The surface that the binder covered on AGR386Cp, a protein from Eremothecium, was a face of β-strands and their neighboring loops. It offered exposed isoleucine and leucine side chains, bordered by histidines and by a stretch rich in acidic residues. The binder, a 73-residue miniprotein, laid two helices against it.

Target sequence, possibly one domain of the full protein: MSESSYIITLKKGADLAKVRESIEQIGGSILHEHSLINGLSVKLPEVTALEQIKSQHDDLIQHIEKDQEMHILDN

Starting binder: SEEEEEEAAVDEIVRLVAEELRKFKKEHLSERMLRKVFMYMMRYFEREFKSPRAFRRLHMKARRELKKILAEQ

Co-folded model of the target and the binder:
């Protein structure tokens, strides 16, 4: 079972609570709410959960990014 | 003037970024996570600004605030 983290940025004026509720309903977790940028850091149980959220809230979502660590090995 | 309005907008956003970072610090996010949150905010504002010059000033000032916040107990 592979969980992935994403940051979801919503369109201006979009109802953040609506998207949060949908994420929780599909078994996801809200890691952080980014009030200033109207975004959510979330953990999703499966890759198909992301497609579900995108499909449900296409009218609310501006961008989705996978939350990747920046792996820079200092030399 | 347009320059004064742009600078005021930059300064306002820098203040809000600092507030958001302090909020997360109170929630006990690690330095690594605070830097990641900062990066997300900068990407967001880079997309929102029309002026690359204004964004560079925003980023520079906001980075100073991040450093202050990371240095605090």
């Amino acid at each position: 079972m592979s969980e992935s983290s994403y940051i979801i940025t919503l369109k201006k004026g979009a109802d953040l609570a609506k998207v949060r509720e949908s994420i929780e309903q599909i078994g996801g977790s809200i890691l952080h709410e980014h009030s200033l940028i109207n975004g959510l850091s979330v953990k999703l149980p499966e890759v198909t959960a992301l497609e579900q959220i995108k499909s449900q809230h296409d009218d609310l979502i501006q961008h989705i990014e996978k939350d990747q660590e920046m792996h820079i090995l200092d030399n | 003037s347009e320059e004064e309005e742009e600078e005021a907008a930059v300064d306002e956003i820098v203040r809000l970024v600092a507030e958001e970072l302090r909020k997360f610090k109170k929630e006990h996010l690690s330095e690594r996570m605070l830097r990641k949150v900062f990066m997300y905010m900068m990407r967001y504002f880079e997309r929102e600004f029309k002026s690359p010059r204004a964004f560079r000033r925003l980023h520079m000032k906001a980075r100073r605030e991040l450093k202050k916040i990371l240095a605090e107990q």

All structures and outcomes here were computed rather than measured, each effect coming from a comparison of predicted interfaces. Every step made one or more substitutions in the best design so far, the incumbent, and was judged against it.

## Step 1: Arg43

R43T replaced an arginine on the binder's second helix that formed a salt bridge with the target's Glu65. The variant showed reduced predicted binding and could not be placed on the target with confidence. Threonine is short and uncharged, so loss of the ion pair was a plausible cause, as was the poor fit of a β-branched residue in a helix. The starting design remained the incumbent.

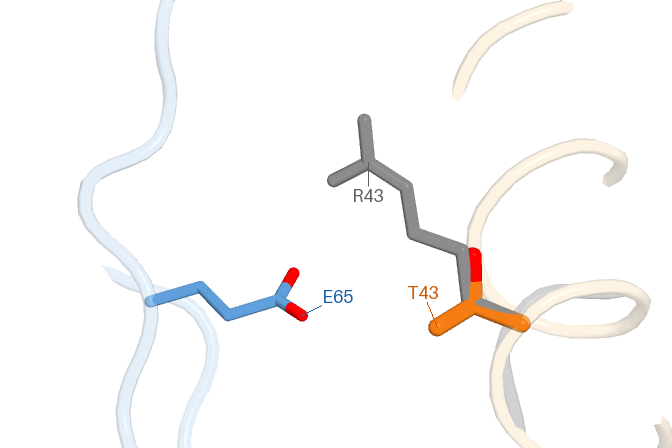
R43T laid onto the earlier pose near the target's Glu65, with the old side chain in gray, the new one in orange and the target in blue. Dashes in these pictures mark polar contacts in a single prediction; the discussion ignores those that don't recur across predictions.

## Step 2: Phe45

F45W enlarged an aromatic residue on the second helix that packed against the target's Leu36. The result was probably a worse binder, by prediction, and was set aside. No reliable bound arrangement emerged, so it could only be surmised that the indole was too bulky for the space beside Leu36.

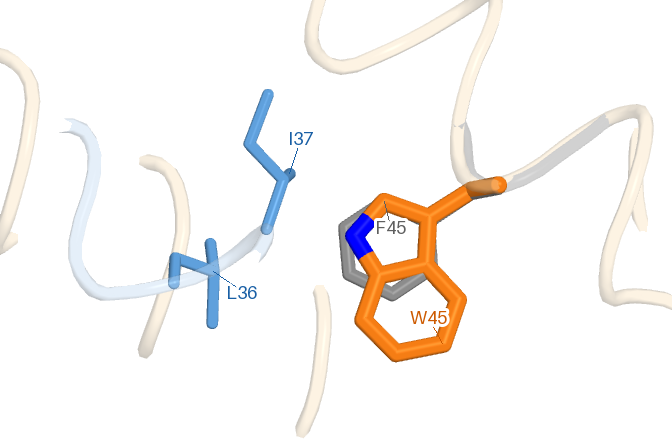
F45W laid onto the earlier pose beside the target's Leu36 and Ile37.

## Step 3: Glu2, Phe24 and Tyr40

E2P, F24M and Y40L were made together. Glu2, at the start of the first helix, had no steady contact with the target, while Phe24, further along, rested on the target's His32. Tyr40, on the second helix, packed on the target's Ile7 and hydrogen-bonded to its Asp67. With these substitutions, the binder was expected to bind more tightly, and it became the incumbent.

Pro2 stayed clear of the target, Met24 reached both His32 and His34, and Leu40 kept the Ile7 contact without the hydrogen bond. The pose also shifted. The binder's Glu20 left the target's Leu36 and the backbone of Ser35 and Leu36 to hydrogen-bond with the two histidines, and its Lys23 settled on His32. Trading rigid rings for aliphatic chains may have allowed this reseating, but no single substitution could be credited.

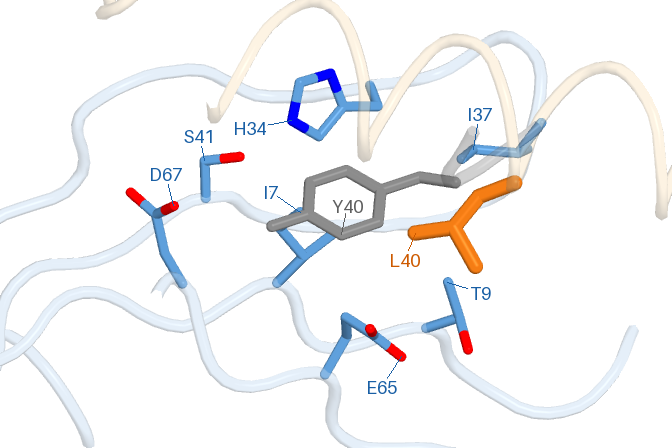
Y40L among target residues including Ile7, Glu65 and Asp67.

## Step 4: Met24, Met33 and Met41

M24T, M33R and M41F changed a set of binder methionines. Met24 lay against the target's His32 and His34; on the second helix, Met33 packed on the target's Ile7, Ser41 and Asp67, and Met41 on its Ile37. The variant showed greatly reduced predicted binding and was discarded. Its position on the target was uncertain. Methionine molds itself to uneven surfaces, and a shorter, a charged or a stiffer replacement could each have spoiled the fit.

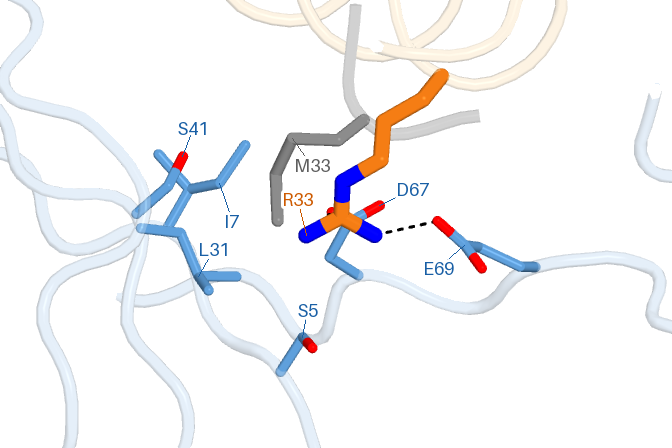
M33R near target residues including Ile7, Leu31, Ser41 and Asp67.

## Step 5: Glu20, Glu27 and Glu48

E20F, E27R and E48R removed acidic groups from both helices. Glu20 hydrogen-bonded to the target's His32 and His34, Glu27 did so to His32, and Glu48 formed a salt bridge with the target's Lys12. The prediction was for a far worse binder, and the incumbent stood. No trustworthy complex was obtained. Neither phenylalanine nor arginine can accept hydrogen bonds as a carboxylate does, and Arg48 might have repelled Lys12, though these effects could not be separated.

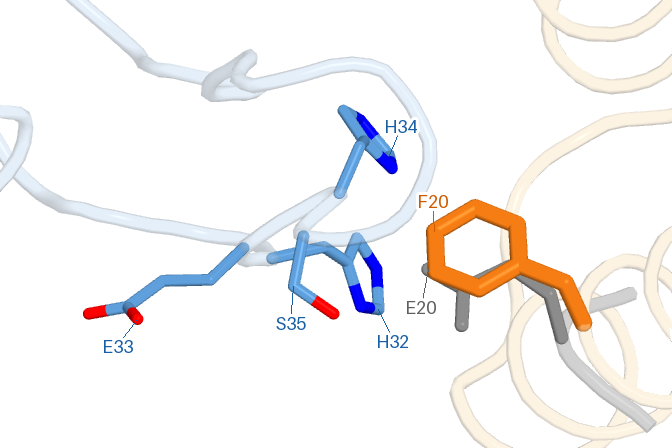
E20F beside the target's His32, Glu33, His34 and Ser35.

## Step 6: Lys23

K23E reversed the charge of a first-helix residue that packed on the target's His32. With K23E, the binder was expected to bind more tightly, and the substitution was carried forward. Glu23 only grazed His32, while the binder's Glu20 gained packing on His34 and lost its hydrogen bond to His32. These contacts did not explain the gain. A more negative surface may have suited the histidines, which can carry some positive charge.

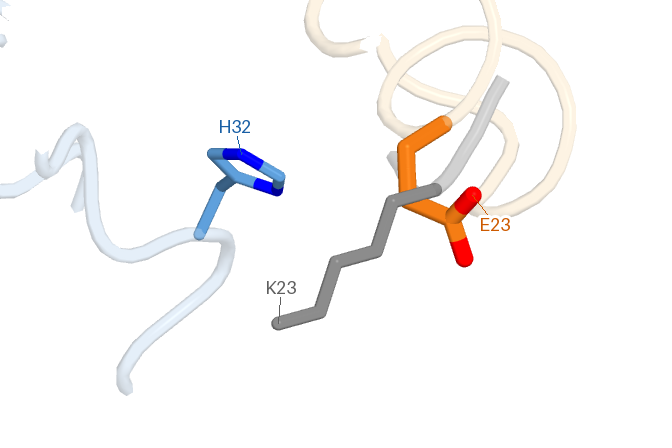
K23E next to the target's His32.

## Step 7: Leu40

L40M exchanged the branched side chain lying on the target's Ile7 for a longer, linear one. The variant showed reduced predicted binding, and leucine was retained. Met40 still touched Ile7 and extended to the target's Glu65. Elsewhere, the binder's Val17 met the target's Leu36, and its Arg32 paired with Glu69. The added contacts thus brought no net benefit; perhaps the compact leucine filled the site with less loss of side-chain freedom.

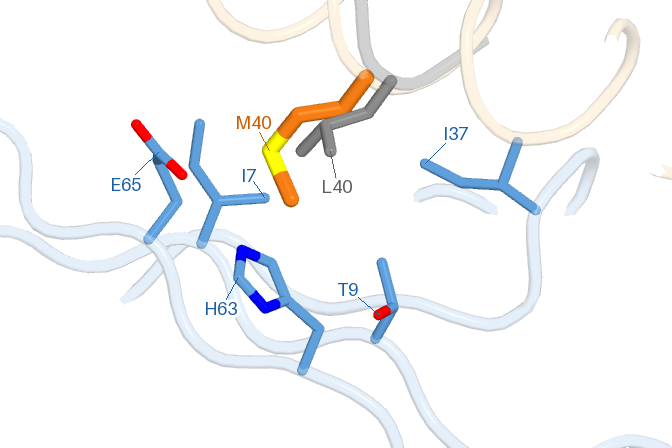
L40M with the target's Ile7, Thr9, Ile37, His63 and Glu65.

## Step 8: Leu16, Leu29 and Tyr44

L16E, L29M and Y44R were combined. Leu16, on the first helix, packed on the target's Leu36; Leu29, in the connecting loop, brushed the target's Leu31 and His32; and Tyr44, on the second helix, covered the target's Ile37. The modelled outcome was probably a worse binder, and none of the substitutions was kept.

Glu16 remained on Leu36, Met29 packed on His32, and Arg44 lay on Ile37 while hydrogen-bonding to its backbone. Other binder residues picked up contacts with Leu36 and Ile37, although Met33 lost the target's Ser41. Bringing charged groups against this nonpolar loop may have cost more in lost hydration than the new contacts repaid.

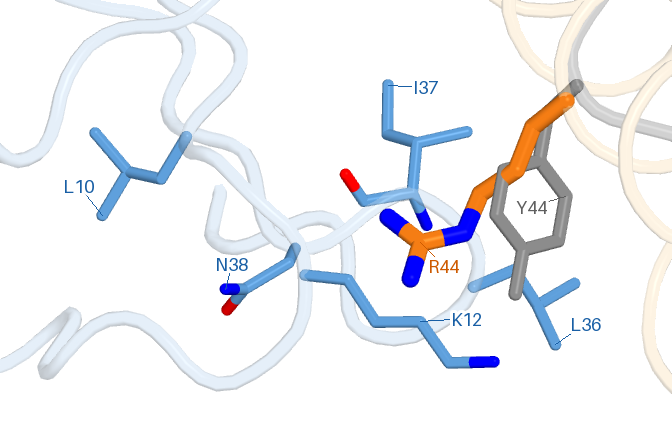
Y44R near target residues including Leu36, Ile37 and Asn38.

## Step 9: Met33, Lys36 and Leu40

M33A, K36R and L40F altered the face of the second helix. Met33 packed on the target's Ile7, Ser41 and Asp67, and Leu40 also touched Ile7. Lys36 formed a salt bridge with the target's Glu65, hydrogen-bonded to the Lys66 backbone and lay against Asp67. With this combination, the binder was expected to bind far less tightly, so the incumbent held. The prediction settled on no dependable pose. Alanine may have left a gap over Ile7, or the larger residues may have crowded the interface.

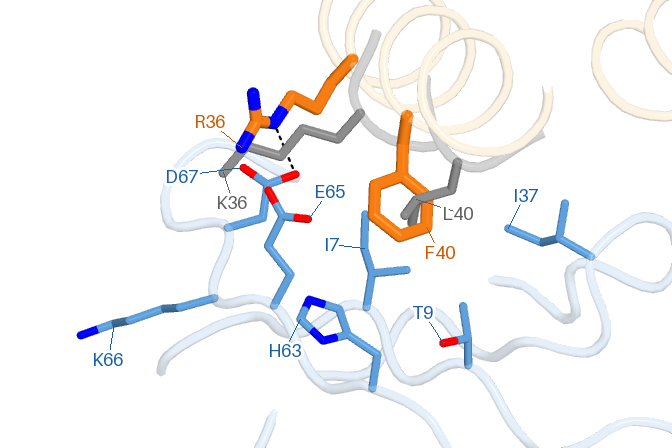
K36R and L40F near target residues including Ile7, Glu65, Lys66 and Asp67.

## Step 10: Glu27, Lys36 and Leu40

E27D, K36Q and L40E changed the glutamate bonded to the target's His32, the lysine engaging its Glu65, Lys66 and Asp67, and the leucine on its Ile7. The variant showed sharply reduced predicted binding and was dropped.

Asp27 preserved the hydrogen bond to His32, but Gln36 gave up the lysine's contacts and packed on Ile7 instead. Glu40 hydrogen-bonded to the target's His63 and sat close to the like charge of Glu65. Removing a positive charge and adding a negative one beside this acidic stretch seemed the likeliest explanation, although neither change was tested alone.

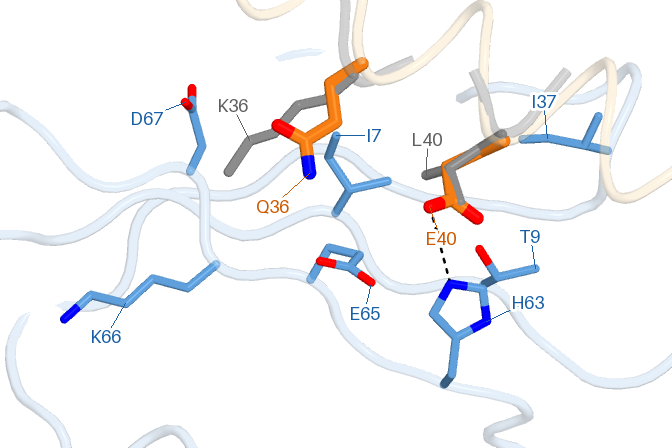
K36Q and L40E with target residues including Ile7, His63, Glu65 and Asp67.

## Step 11: Glu27

E27A, made alone, removed the first-helix carboxylate that hydrogen-bonded to the target's His32. The calculation pointed to a weaker binder, and Glu27 stayed. Ala27 made only glancing contact with the target's Leu31 and His32, while the binder's Leu29 packed on His32. That packing apparently could not replace the hydrogen bond.

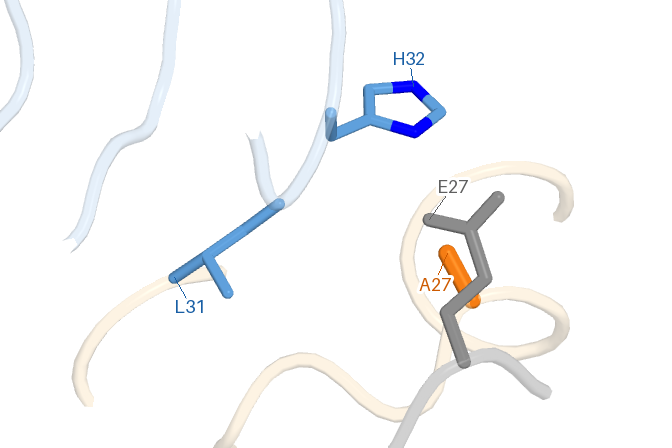
E27A beside the target's Leu31 and His32.

## Step 12: Tyr44

Y44R was next made by itself, replacing the ring that covered the target's Ile37. With Y44R, the binder was expected to bind less tightly, and the incumbent was unchanged. Arg44 again packed on Ile37 and hydrogen-bonded to its backbone. Some packing was gained elsewhere, but the binder's Lys36 lost its hold on the target's Lys66 backbone and Asp67. The broad ring probably made a better cover for isoleucine than a flexible, charged chain.

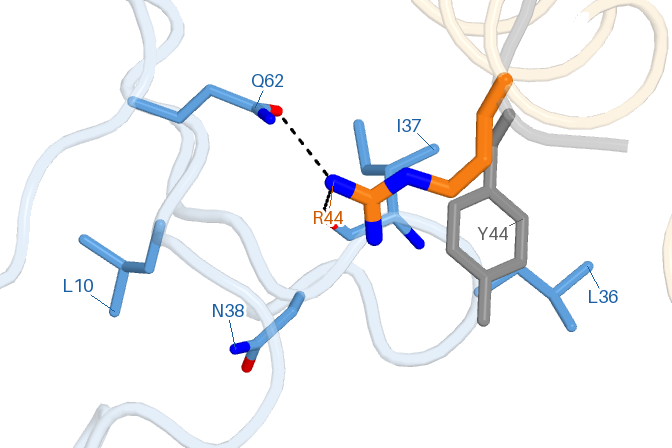
Y44R with the target's Leu10, Leu36, Ile37, Asn38 and Gln62.

## Step 13: Arg32

R32H shortened a residue early in the second helix that packed on the target's Gln68. The variant showed reduced predicted binding and was not adopted. His32 of the binder hydrogen-bonded to the target's Asp67 and touched Glu69, but the binder's Lys36 lost its packing on Asp67, and its Val37 lost Ile7. A long, positive side chain probably suited this acidic loop better than a mostly neutral imidazole.

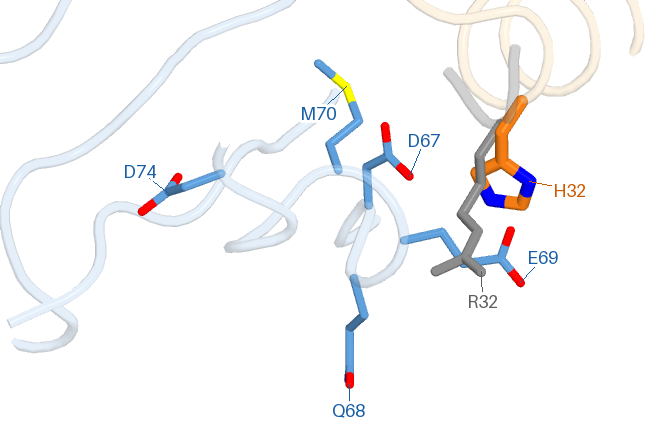
R32H near target residues including Asp67, Gln68 and Glu69.

## Step 14: Leu29

L29I swapped isomers in the binder's loop, where leucine lightly touched the target's Leu31 and His32. By prediction this was probably a neutral change, and the incumbent kept its place. Ile29 packed on His32, suggesting that this peripheral site accepted either branching pattern.

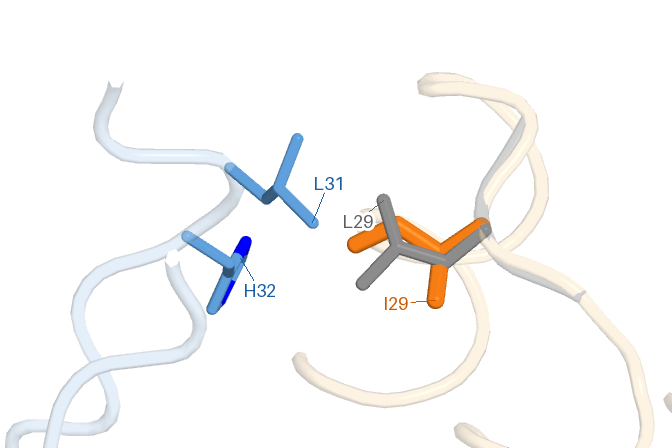
L29I beside the target's Leu31 and His32.

## Step 15: Glu20

E20D took one methylene from a first-helix residue that packed on the target's His32 and His34 but hydrogen-bonded only to His34. With E20D, the binder was expected to bind more tightly, and it became the incumbent. Asp20 hydrogen-bonded to both histidines, while the binder's Met33 lost its contact with the target's Ser41. The shorter chain probably held the carboxylate at a better distance to bridge the rings.

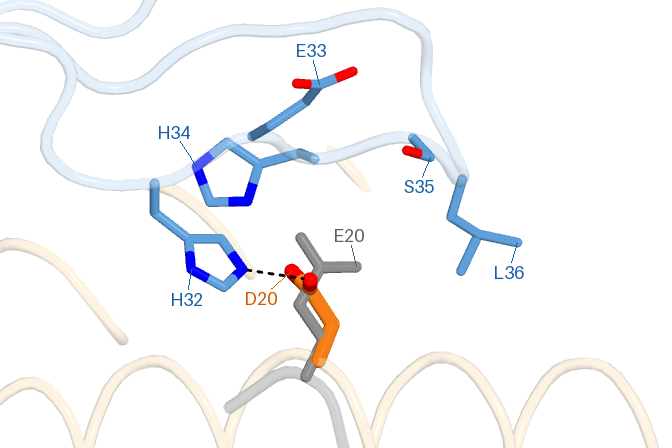
E20D with target residues including His32 and His34.

## Step 16: Tyr44

Y44R was applied to the incumbent carrying Asp20, in which Tyr44 still packed on the target's Ile37. The variant showed greatly reduced predicted binding and was rejected. Arg44 packed on Ile37 and hydrogen-bonded to its backbone and to the target's Gln62. Other packing contacts appeared, but the binder's Phe45 lost the target's Leu36. As before, new hydrogen bonding did not seem to compensate for the loss of aromatic cover.

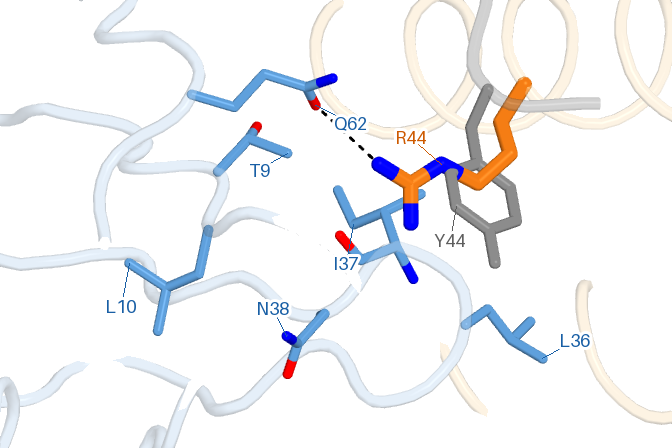
Y44R near target residues including Leu36, Ile37 and Gln62.

## The resulting design

The best design was the incumbent from step 15, carrying E2P, E20D, K23E, F24M and Y40L. It had a confidently modelled interface and was predicted to bind far better than the starting design.

Final binder: SPEEEEEAAVDEIVRLVAEDLREMKKEHLSERMLRKVFMLMMRYFEREFKSPRAFRRLHMKARRELKKILAEQ

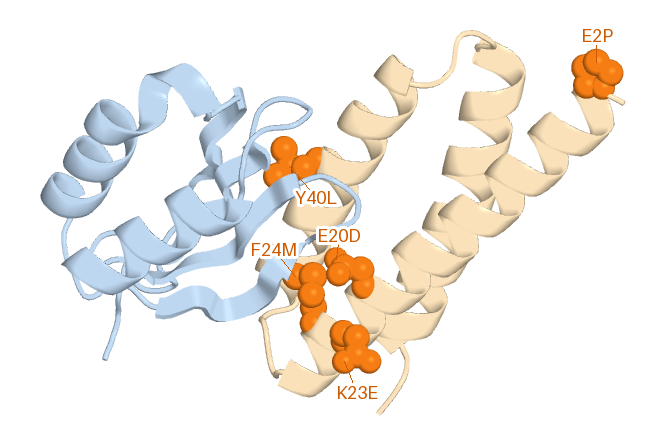
The whole final complex, with the target in pale blue, the binder in pale orange and the side chains that differ from the start as orange spheres.

The predictions favored nonpolar cover for the target's exposed hydrophobic residues. The binder's Met33, Val37 and Leu40 lay over Ile7, its Met41 and Tyr44 over Ile37, and its Leu16 and Phe45 over Leu36. Size and shape mattered, since leucine outperformed methionine at position 40 and phenylalanine outperformed tryptophan at 45. Arginine at 44 was disfavored in every background tried.

Around this center, the predictions favored complementary polar groups. The target's His32 and His34 were best served by carboxylates, a short one at binder position 20 and another at 27, with Met24 packed alongside and glutamate preferred to lysine at 23. The acidic stretch from Glu65 to Glu69 favored long, basic side chains: Arg32 and Lys36 of the binder engaged it in the final complex, and Arg43 had done so at the start. The changes to avoid were shortening or neutralizing those basic residues, removing the acids facing the histidines, and putting charge or excess bulk on the nonpolar patches, even where it brought an extra hydrogen bond.